# Side-chain replacements in a nanobody against bacterial MAFB

The target was a bacterial protein listed as MAFB alternative, possibly a single domain of it: MSQVIEDMAETCIKAADVTKDVASGMAASAVQAAQWRRHLASQEIAGGHALSKHAGEFVGVGITTREQFARHVERIMTNASAFRELRNGRSAFWDDATGTVVIRNPSAVHGGTAFRPTTGRAYFEGLR

The starting binder was a 112-residue nanobody (VHH): EVQLVESGGGLVQAGGSLRLSCVASGIDIEDEDLAWYRQPPGNERDWVATIQGERTYYADSVKGRFTVSRDNAKNTLYLQMNSLEPEDTATYYCWDMLDDIWGQGTLVTVSS

Predicted starting complex, target first:
């Protein structure tokens, strides 16, 4: 009786440990997948015409190259000051530090855009 | 394909009025944030007005003289320009901010 109970308890502990390890691995994989998706989205947006269309806006915050712009977009999507889901499959990410909005649209040719609106954060707060 | 086509530009005397139109296709302007910009000859593109939902915003240089509006049924953005000054001479562009699409522009020349 005692030995059987101890064996069952050890088996339960091992099963719980394996379940925890699988959950931890799945959580780490989910974090890495989300990070990779943001990286790819930032490359997609930087691969379009957003920087050239908005070059004057970004030179003031030290962004002049496609690589700098891609990193800027990725940083904002990773650690936005504010985030909103929008109509028509779009979403928006706001960065207080630079006054940048990132508009993500997976259906768009270049996956979205980014710019520094003249009206600042008020523009972001009015997004629908 | 999303397209914006501006029209209504032309030559007008100082103090006159003009209405610009921007017809959109491929999108419903009701869902978009839209703006007017202008580029004076030899200069950079300047912000004029923005319409976002029911809210409108204007550059200080045009407040009280210009009015941005839209007609969702016609899928058209408008810029009513009154009390025009020679300094308003520019190519005027409409911009769909969410798709980052610009029209080709329409030239407004204000003569003294």
């Amino acid at each position: 009786m005692s030995q059987v109970i101890e064996d069952m308890a050890e088996t339960c502990i091992k099963a719980a440990d394996v379940t925890k390890d699988v959950a931890s691995g799945m959580a780490a994989s989910a974090v890495q997948a989300a990070q990779w998706r943001r990286h790819l989205a930032s490359q997609e947006i930087a691969g379009g015409h957003a920087l050239s269309k908005h070059a004057g806006e970004f030179v003031g915050v030290g962004i002049t190259t496609r690589e700098q712009f891609a990193r800027h977009v990725e940083r904002i999507m990773t650690n936005a000051s504010a985030f909103r889901e929008l109509r028509n499959g779009r979403s928006a990410f706001w960065d207080d530090a630079t006054g940048t909005v990132v508009i993500r649209n997976p259906s768009a040719v270049h996956g979205g855009t980014a710019f520094r609106p003249t009206t600042g954060r008020a523009y972001f707060e009015g997004l629908r | 394909e999303v397209q914006l086509v501006e029209s209504g530009g032309g030559l007008v005397q100082a103090g006159g009025s003009l209405r610009l139109s921007c017809v959109a296709s491929g999108i419903d302007i009701e869902d978009e944030d839209l703006a007017w910009y202008r580029q004076p000859p030899g200069n950079e593109r300047d912000w004029v007005a923005t319409i976002q939902g029911e809210r409108t915003y204007y550059a200080d240089s045009v407040k009280g003289r210009f009015t941005v509006s839209r007609d969702n049924a016609k899928n058209t953005l408008y810029l009513q320009m009154n009390s025009l000054e020679p300094e308003d001479t520019a190519t005027y562009y409409c911009w769909d901010m969410l798709d980052d699409i610009w029209g080709q522009g329409t030239l407004v020349t204000v003569s003294s």

The site combined a helical stretch around target K53 and H54, strands carrying R90, I103, T113 and F115, and the chain's end, from T118 through Y123 to R128. The nanobody met it with all three CDR loops and part of its framework. Numbering runs sequentially along each chain and follows no antibody scheme.

Every structure and outcome here came from computer prediction, with nothing measured in an assay.

## 1. D100H

D100H caused a large predicted loss against the starting design. In CDR3, D100 had hydrogen-bonded to target H54 and T113 and, through the backbone, to K53. The variant could not be placed reliably, perhaps because a bulkier, mostly neutral ring suited this polar spot less well than a small carboxylate.

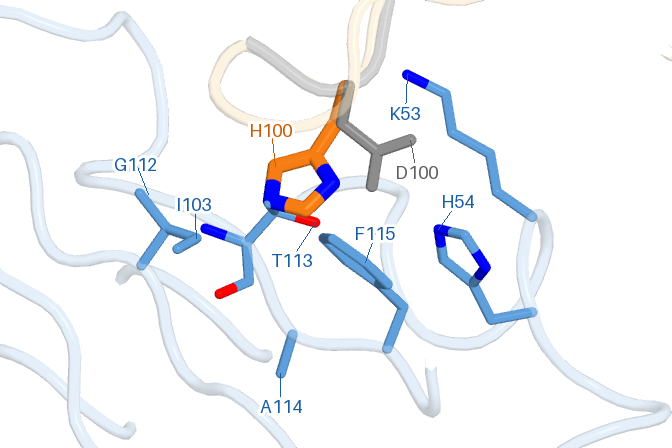
D100H overlaid on the earlier pose near target K53, H54 and T113, with the old side chain gray, the new one orange and target residues blue. Each close-up shows one of several predicted models, with close polar atoms joined by dashes; the text follows the consensus of the predictions, so the two can differ.

## 2. D31N/L98V

Predicted affinity fell sharply with D31N/L98V, and the binding mode became uncertain. D31 in CDR1 had formed a salt bridge with target R87 and a hydrogen bond with N88, while L98 in CDR3 had rested against target R90 and I103. Either the lost charge or valine's shorter reach could have been responsible.

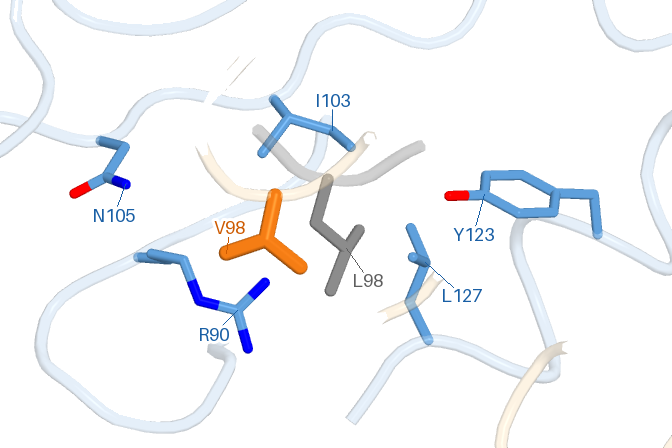
L98V near target R90, I103 and N105.

## 3. T56L

T56L outperformed the starting design in silico and became the best design so far. Neither threonine nor leucine at this CDR2 position made a consistent target contact. Framework Y37 gained a hydrogen bond to target T118, but the contacts did not explain how the replacement helped.

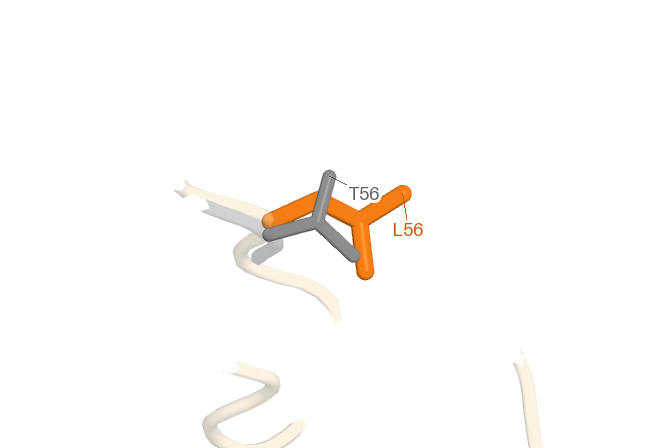
T56L, with no target residue near enough to draw.

## 4. G53L/M97Q/D99N

G53L/M97Q/D99N gave a predicted gain over the T56L design, and all three replacements were carried forward. In CDR2, L53 packed against target R128, which glycine had only grazed. In CDR3, M97 had lain against target F115 and Y123, whereas Q97 kept the Y123 contact and added a hydrogen bond to it. N99 traded a salt bridge with target R90 for a hydrogen bond.

Binder D31 also left target R87 and N88 and took over from binder E30 in making a backbone hydrogen bond to R128. Framework Y37 and E44 picked up target H54 and G56, respectively. The added packing and hydrogen bonding may have outweighed the lost salt bridges, but no replacement could be credited individually.

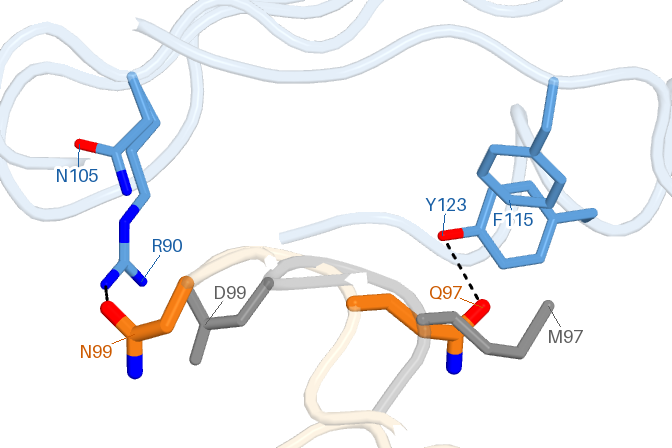
M97Q and D99N with target R90, N105, F115 and Y123.

## 5. L53D/Q97A/L98D

L53D/Q97A/L98D was computed to be strongly unfavorable against the best design so far, with no dependable pose. L53 had contacted target R128, Q97 had bonded to target Y123, and L98 had nestled against target L86, R90 and I103. Arginines can favor nearby acids, but their long stems also offer packing surface, which short aspartates would cover poorly. Alanine also removed the hydrogen-bonding amide.

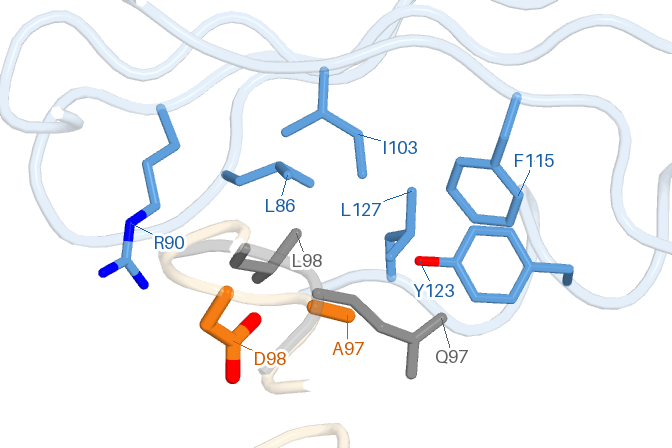
L98D and Q97A overlaid on the earlier pose near target L86, R90, I103 and Y123.

## 6. W95L/Q97P

W95L/Q97P was expected to reduce affinity greatly, and the model settled on no clear complex. W95 in CDR3 had spanned target H54, T113 and F115, a broad surface for leucine to cover. Proline could not reproduce Q97's side-chain bond to target Y123 and may also have distorted the loop.

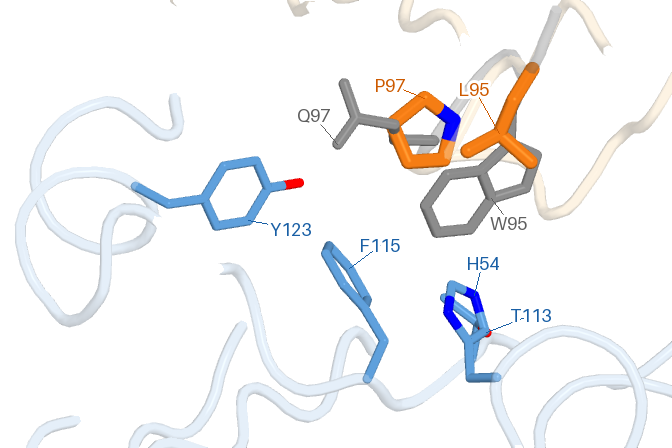
Q97P and W95L overlaid on the earlier pose near target H54, T113, F115 and Y123.

## 7. E32P

E32P alone brought a steep predicted loss and left the pose unresolved. In the best design so far, this CDR1 glutamate only brushed target R128, so lost contacts explained little. Proline's constrained backbone may have disturbed its neighbors D31 and D33, both of which engaged that arginine.

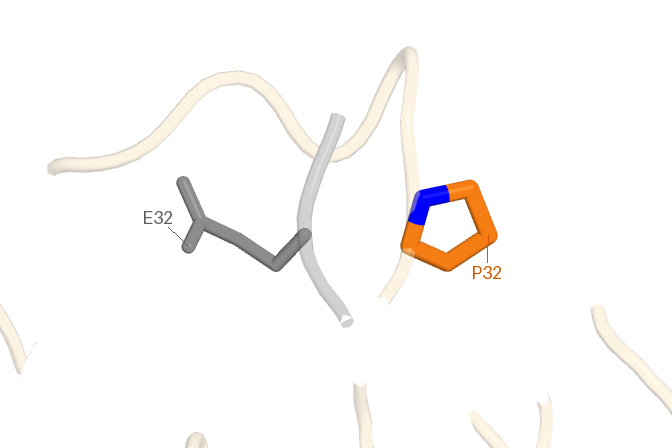
E32P, with no target residue within drawing range.

## 8. D33H/D100A

With D33H/D100A, predicted affinity dropped far below that of the best design so far. By this stage, D33 in CDR1 formed a salt bridge with target R128, and D100 bonded to target H49 while touching T113. Removing both carboxylates plausibly cost two polar anchors, though no trustworthy pose emerged to confirm it.

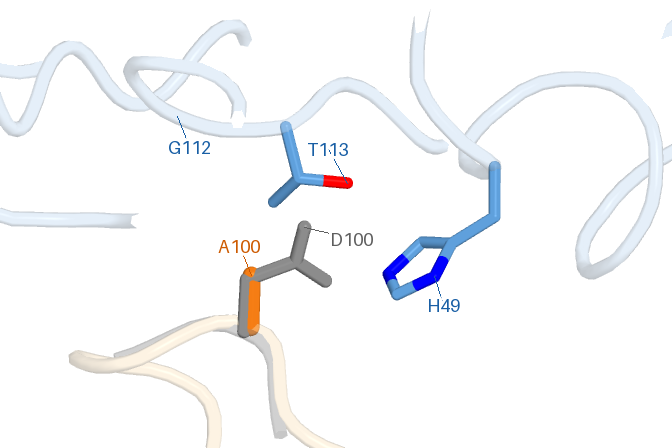
D100A overlaid on the earlier pose near target H49, G112 and T113.

## 9. L98R

L98R underperformed by a wide margin in silico and could not be positioned with confidence. Leucine had packed against target L86, R90 and I103, with a backbone hydrogen bond to N105. Arginine would bring a long, positive side chain into a largely nonpolar spot beside another arginine, so poor fit and repulsion were both plausible.

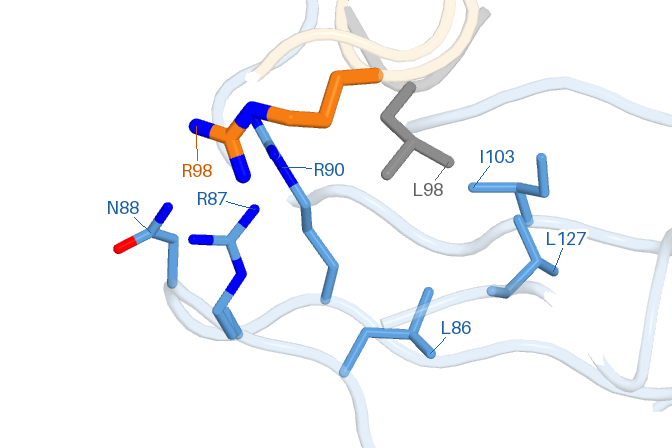
L98R overlaid on the earlier pose near target L86, R90 and I103.

## 10. D33M/L53Y

D33M/L53Y produced a large predicted loss. M33 packed against target Y123 and L127 in place of the salt bridge to R128. Y53 kept contact with target R128 and bonded to its backbone. Binder E32 gained a salt bridge to target R90 and binder N99 a bond to target N105, while binder D31 and R55 lost their bonds to target R128 and G126. The new contacts apparently did not repay the lost ones around the target's C-terminus.

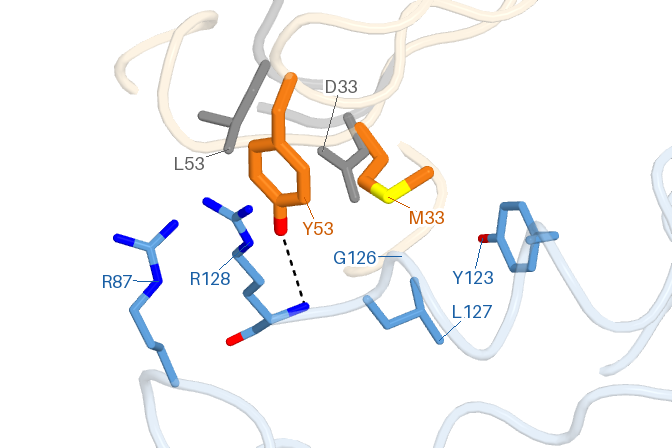
L53Y and D33M with target Y123, L127 and R128.

## 11. L53E/R55L

Predicted affinity fell with L53E/R55L, though less steeply than with the preceding candidate. E53 still packed against target R128 and formed salt bridges with it and R87, and binder E32 paired with target R90. However, L55 in CDR2 lost R55's bond to the target G126 backbone, and binder D31 and Q97 lost their bonds to target R128 and Y123. Extra charge pairs did not guarantee a gain, perhaps because exposed ones compete with water.

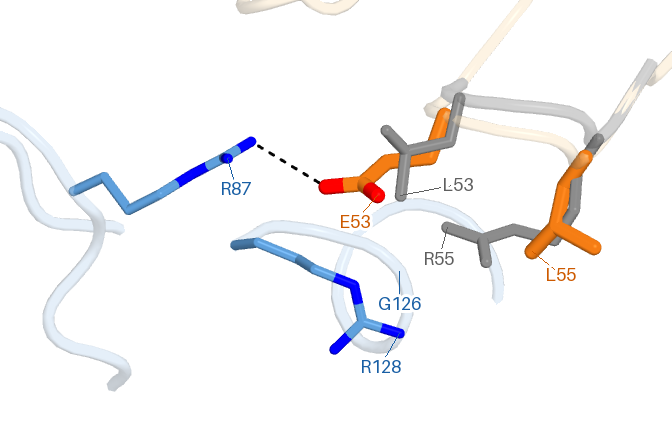
L53E and R55L with target R87, G126 and R128.

## 12. D31N/D33L

D31N/D33L was computed to be highly unfavorable, and its placement was unreliable. Both aspartates had engaged target R128, D31 through a backbone hydrogen bond and D33 through a salt bridge. Asparagine could in principle keep the former, but leucine could not keep the latter. This fitted the earlier candidates that replaced D33, although none changed it alone.

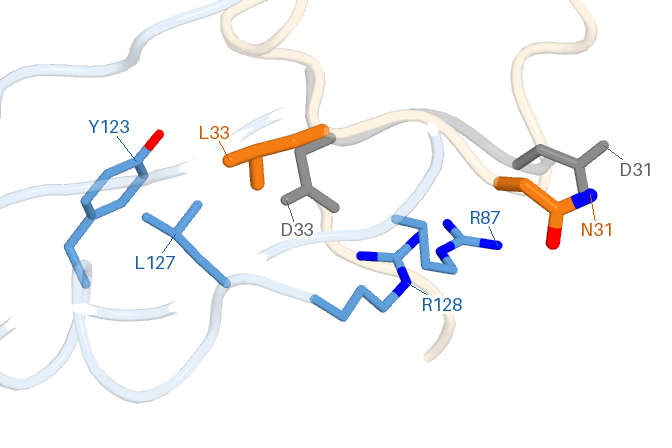
D31N and D33L overlaid on the earlier pose near target R87, Y123 and R128.

## 13. Q52W

Q52W sent predicted affinity sharply down, leaving no convincing pose. Q52 in CDR2 had sat against target Y123 and G126, and had bonded to their backbone in the starting design. A rigid indole may have been unable to match the fit of a slim, polar side chain at this helix end.

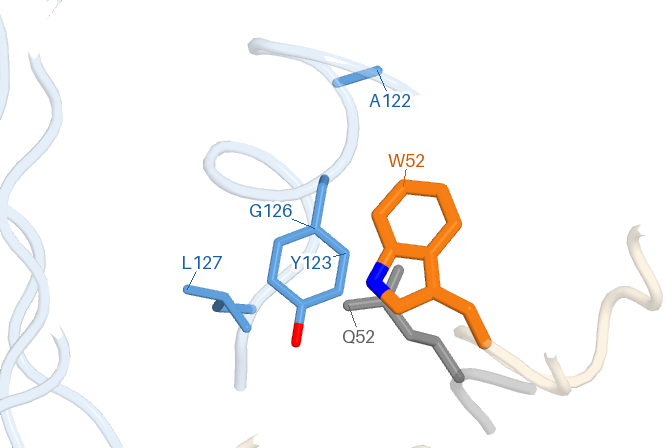
Q52W near target A122, Y123, G126 and L127.

## 14. L53Y/W95Q/Q97Y

L53Y/W95Q/Q97Y fell far short of the best design so far in silico, with an uncertain binding mode. The candidate altered contacts with target R128, the H54/T113/F115 surface and Y123 all at once. Glutamine lacked W95's broad aromatic face, and the tyrosines added bulk, but these effects could not be separated.

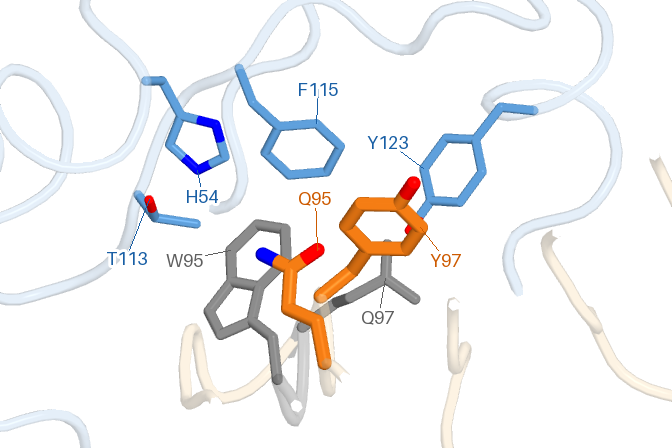
Q97Y and W95Q near target H54, T113, F115 and Y123.

## 15. Q52L/W95F

A major predicted loss followed Q52L/W95F, and the complex was poorly defined. Leucine roughly preserved Q52's size beside target Y123 and G126 but removed its amide. Phenylalanine kept an aromatic ring with less area for target H54, T113 and F115. Either position may have needed more than a rough resemblance.

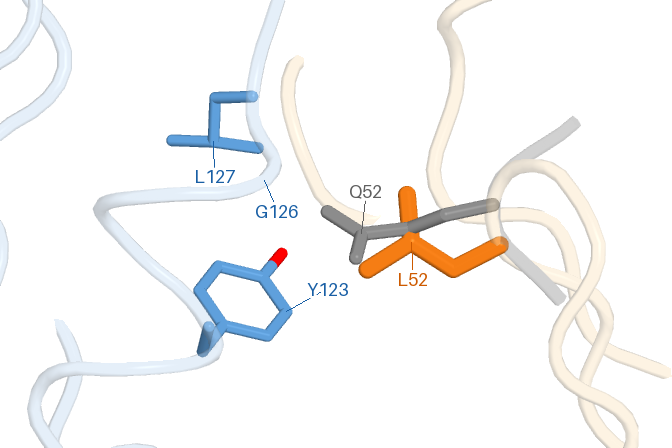
Q52L near target Y123, G126 and L127.

## 16. R55T/Y57W

R55T/Y57W was expected to enhance affinity, and it replaced candidate 4 as the best design so far. In CDR2, Y57 had touched target T119, while W57 extended across T119, A122 and Y123. T55 gave up the bond to the target G126 backbone and made no lasting contact, showing that this bond was dispensable here. The larger ring seemed the likelier source of the gain, but it was not tested alone.

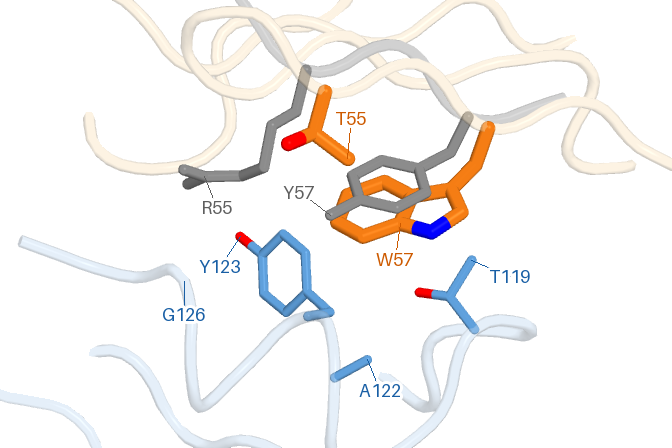
Y57W and R55T with target T119, A122, Y123 and G126.

## 17. D31Y/N99Y

D31Y/N99Y underperformed the new best design so far by a large margin in silico. D31 had made a backbone bond to target R128, and N99 had bonded to target R90. Bulky rings may have crowded these polar contacts, though the pose was too doubtful to tell.

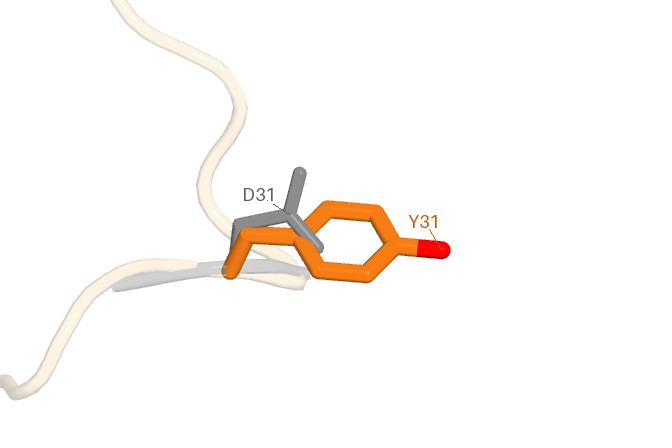
D31Y overlaid on the earlier pose, with no target residue close enough to show.

## 18. W57F/L98D

W57F/L98D led to a large predicted loss, and the nanobody shifted on the target. F57 touched target V109 instead of T119, A122 and Y123. D98 left the target L86/R90/I103 patch for K53, with backbone bonds to H54 and T113. Binder R45, W95 and Q97 also lost packing contacts. Weakening two nonpolar anchors together may have let the binder slide.

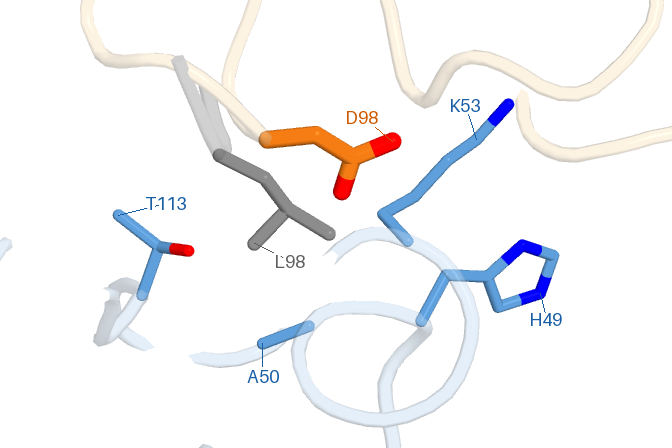
L98D near target H49, A50, K53 and T113, with the old binder overlaid on the new pose.

## The final design

Candidate 16 was the best overall, carrying G53L/R55T/T56L/Y57W/M97Q/D99N. Its interface was modelled with confidence, and its predicted affinity was far above that of the start.

Final sequence: EVQLVESGGGLVQAGGSLRLSCVASGIDIEDEDLAWYRQPPGNERDWVATIQLETLWYADSVKGRFTVSRDNAKNTLYLQMNSLEPEDTATYYCWDQLNDIWGQGTLVTVSS

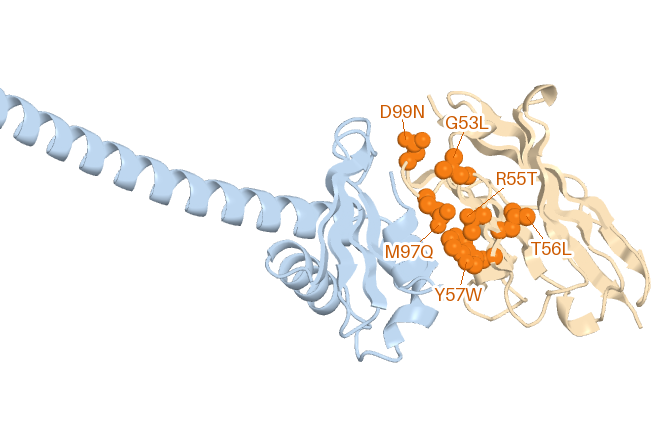
The final complex, with the target pale blue, the binder pale orange and side chains that differ from the start shown as orange spheres.

## What this target wants from a binder

The predictions favored broad aromatic side chains at two places: binder W95 against target H54, T113 and F115, and binder W57 across target T119, A122 and Y123. They favored leucine at binder position 98 against target L86, R90 and I103, and accommodated it at 53 against target R128. Framework Y37, W47 and W102 supplied further packing.

Around that packing, the preferred side chains were compact and polar. Binder D33 paired with target R128, and binder D100 bonded to target H49. The amides of binder Q52 and Q97 engaged target Y123, and that of N99 engaged target R90. Binder L56 also helped, without an evident contact.

The clearest things to avoid, each computed to be very unfavorable alone, were histidine at binder position 100, proline at 32, arginine at 98 and tryptophan at 52. Shrinking W95, neutralizing D31 or D33, and placing acids at 53 or 98 also accompanied predicted losses, but only in combinations. Overall, the predictions favored extending close packing while keeping the polar anchors, and extra salt bridges were no guarantee of a gain.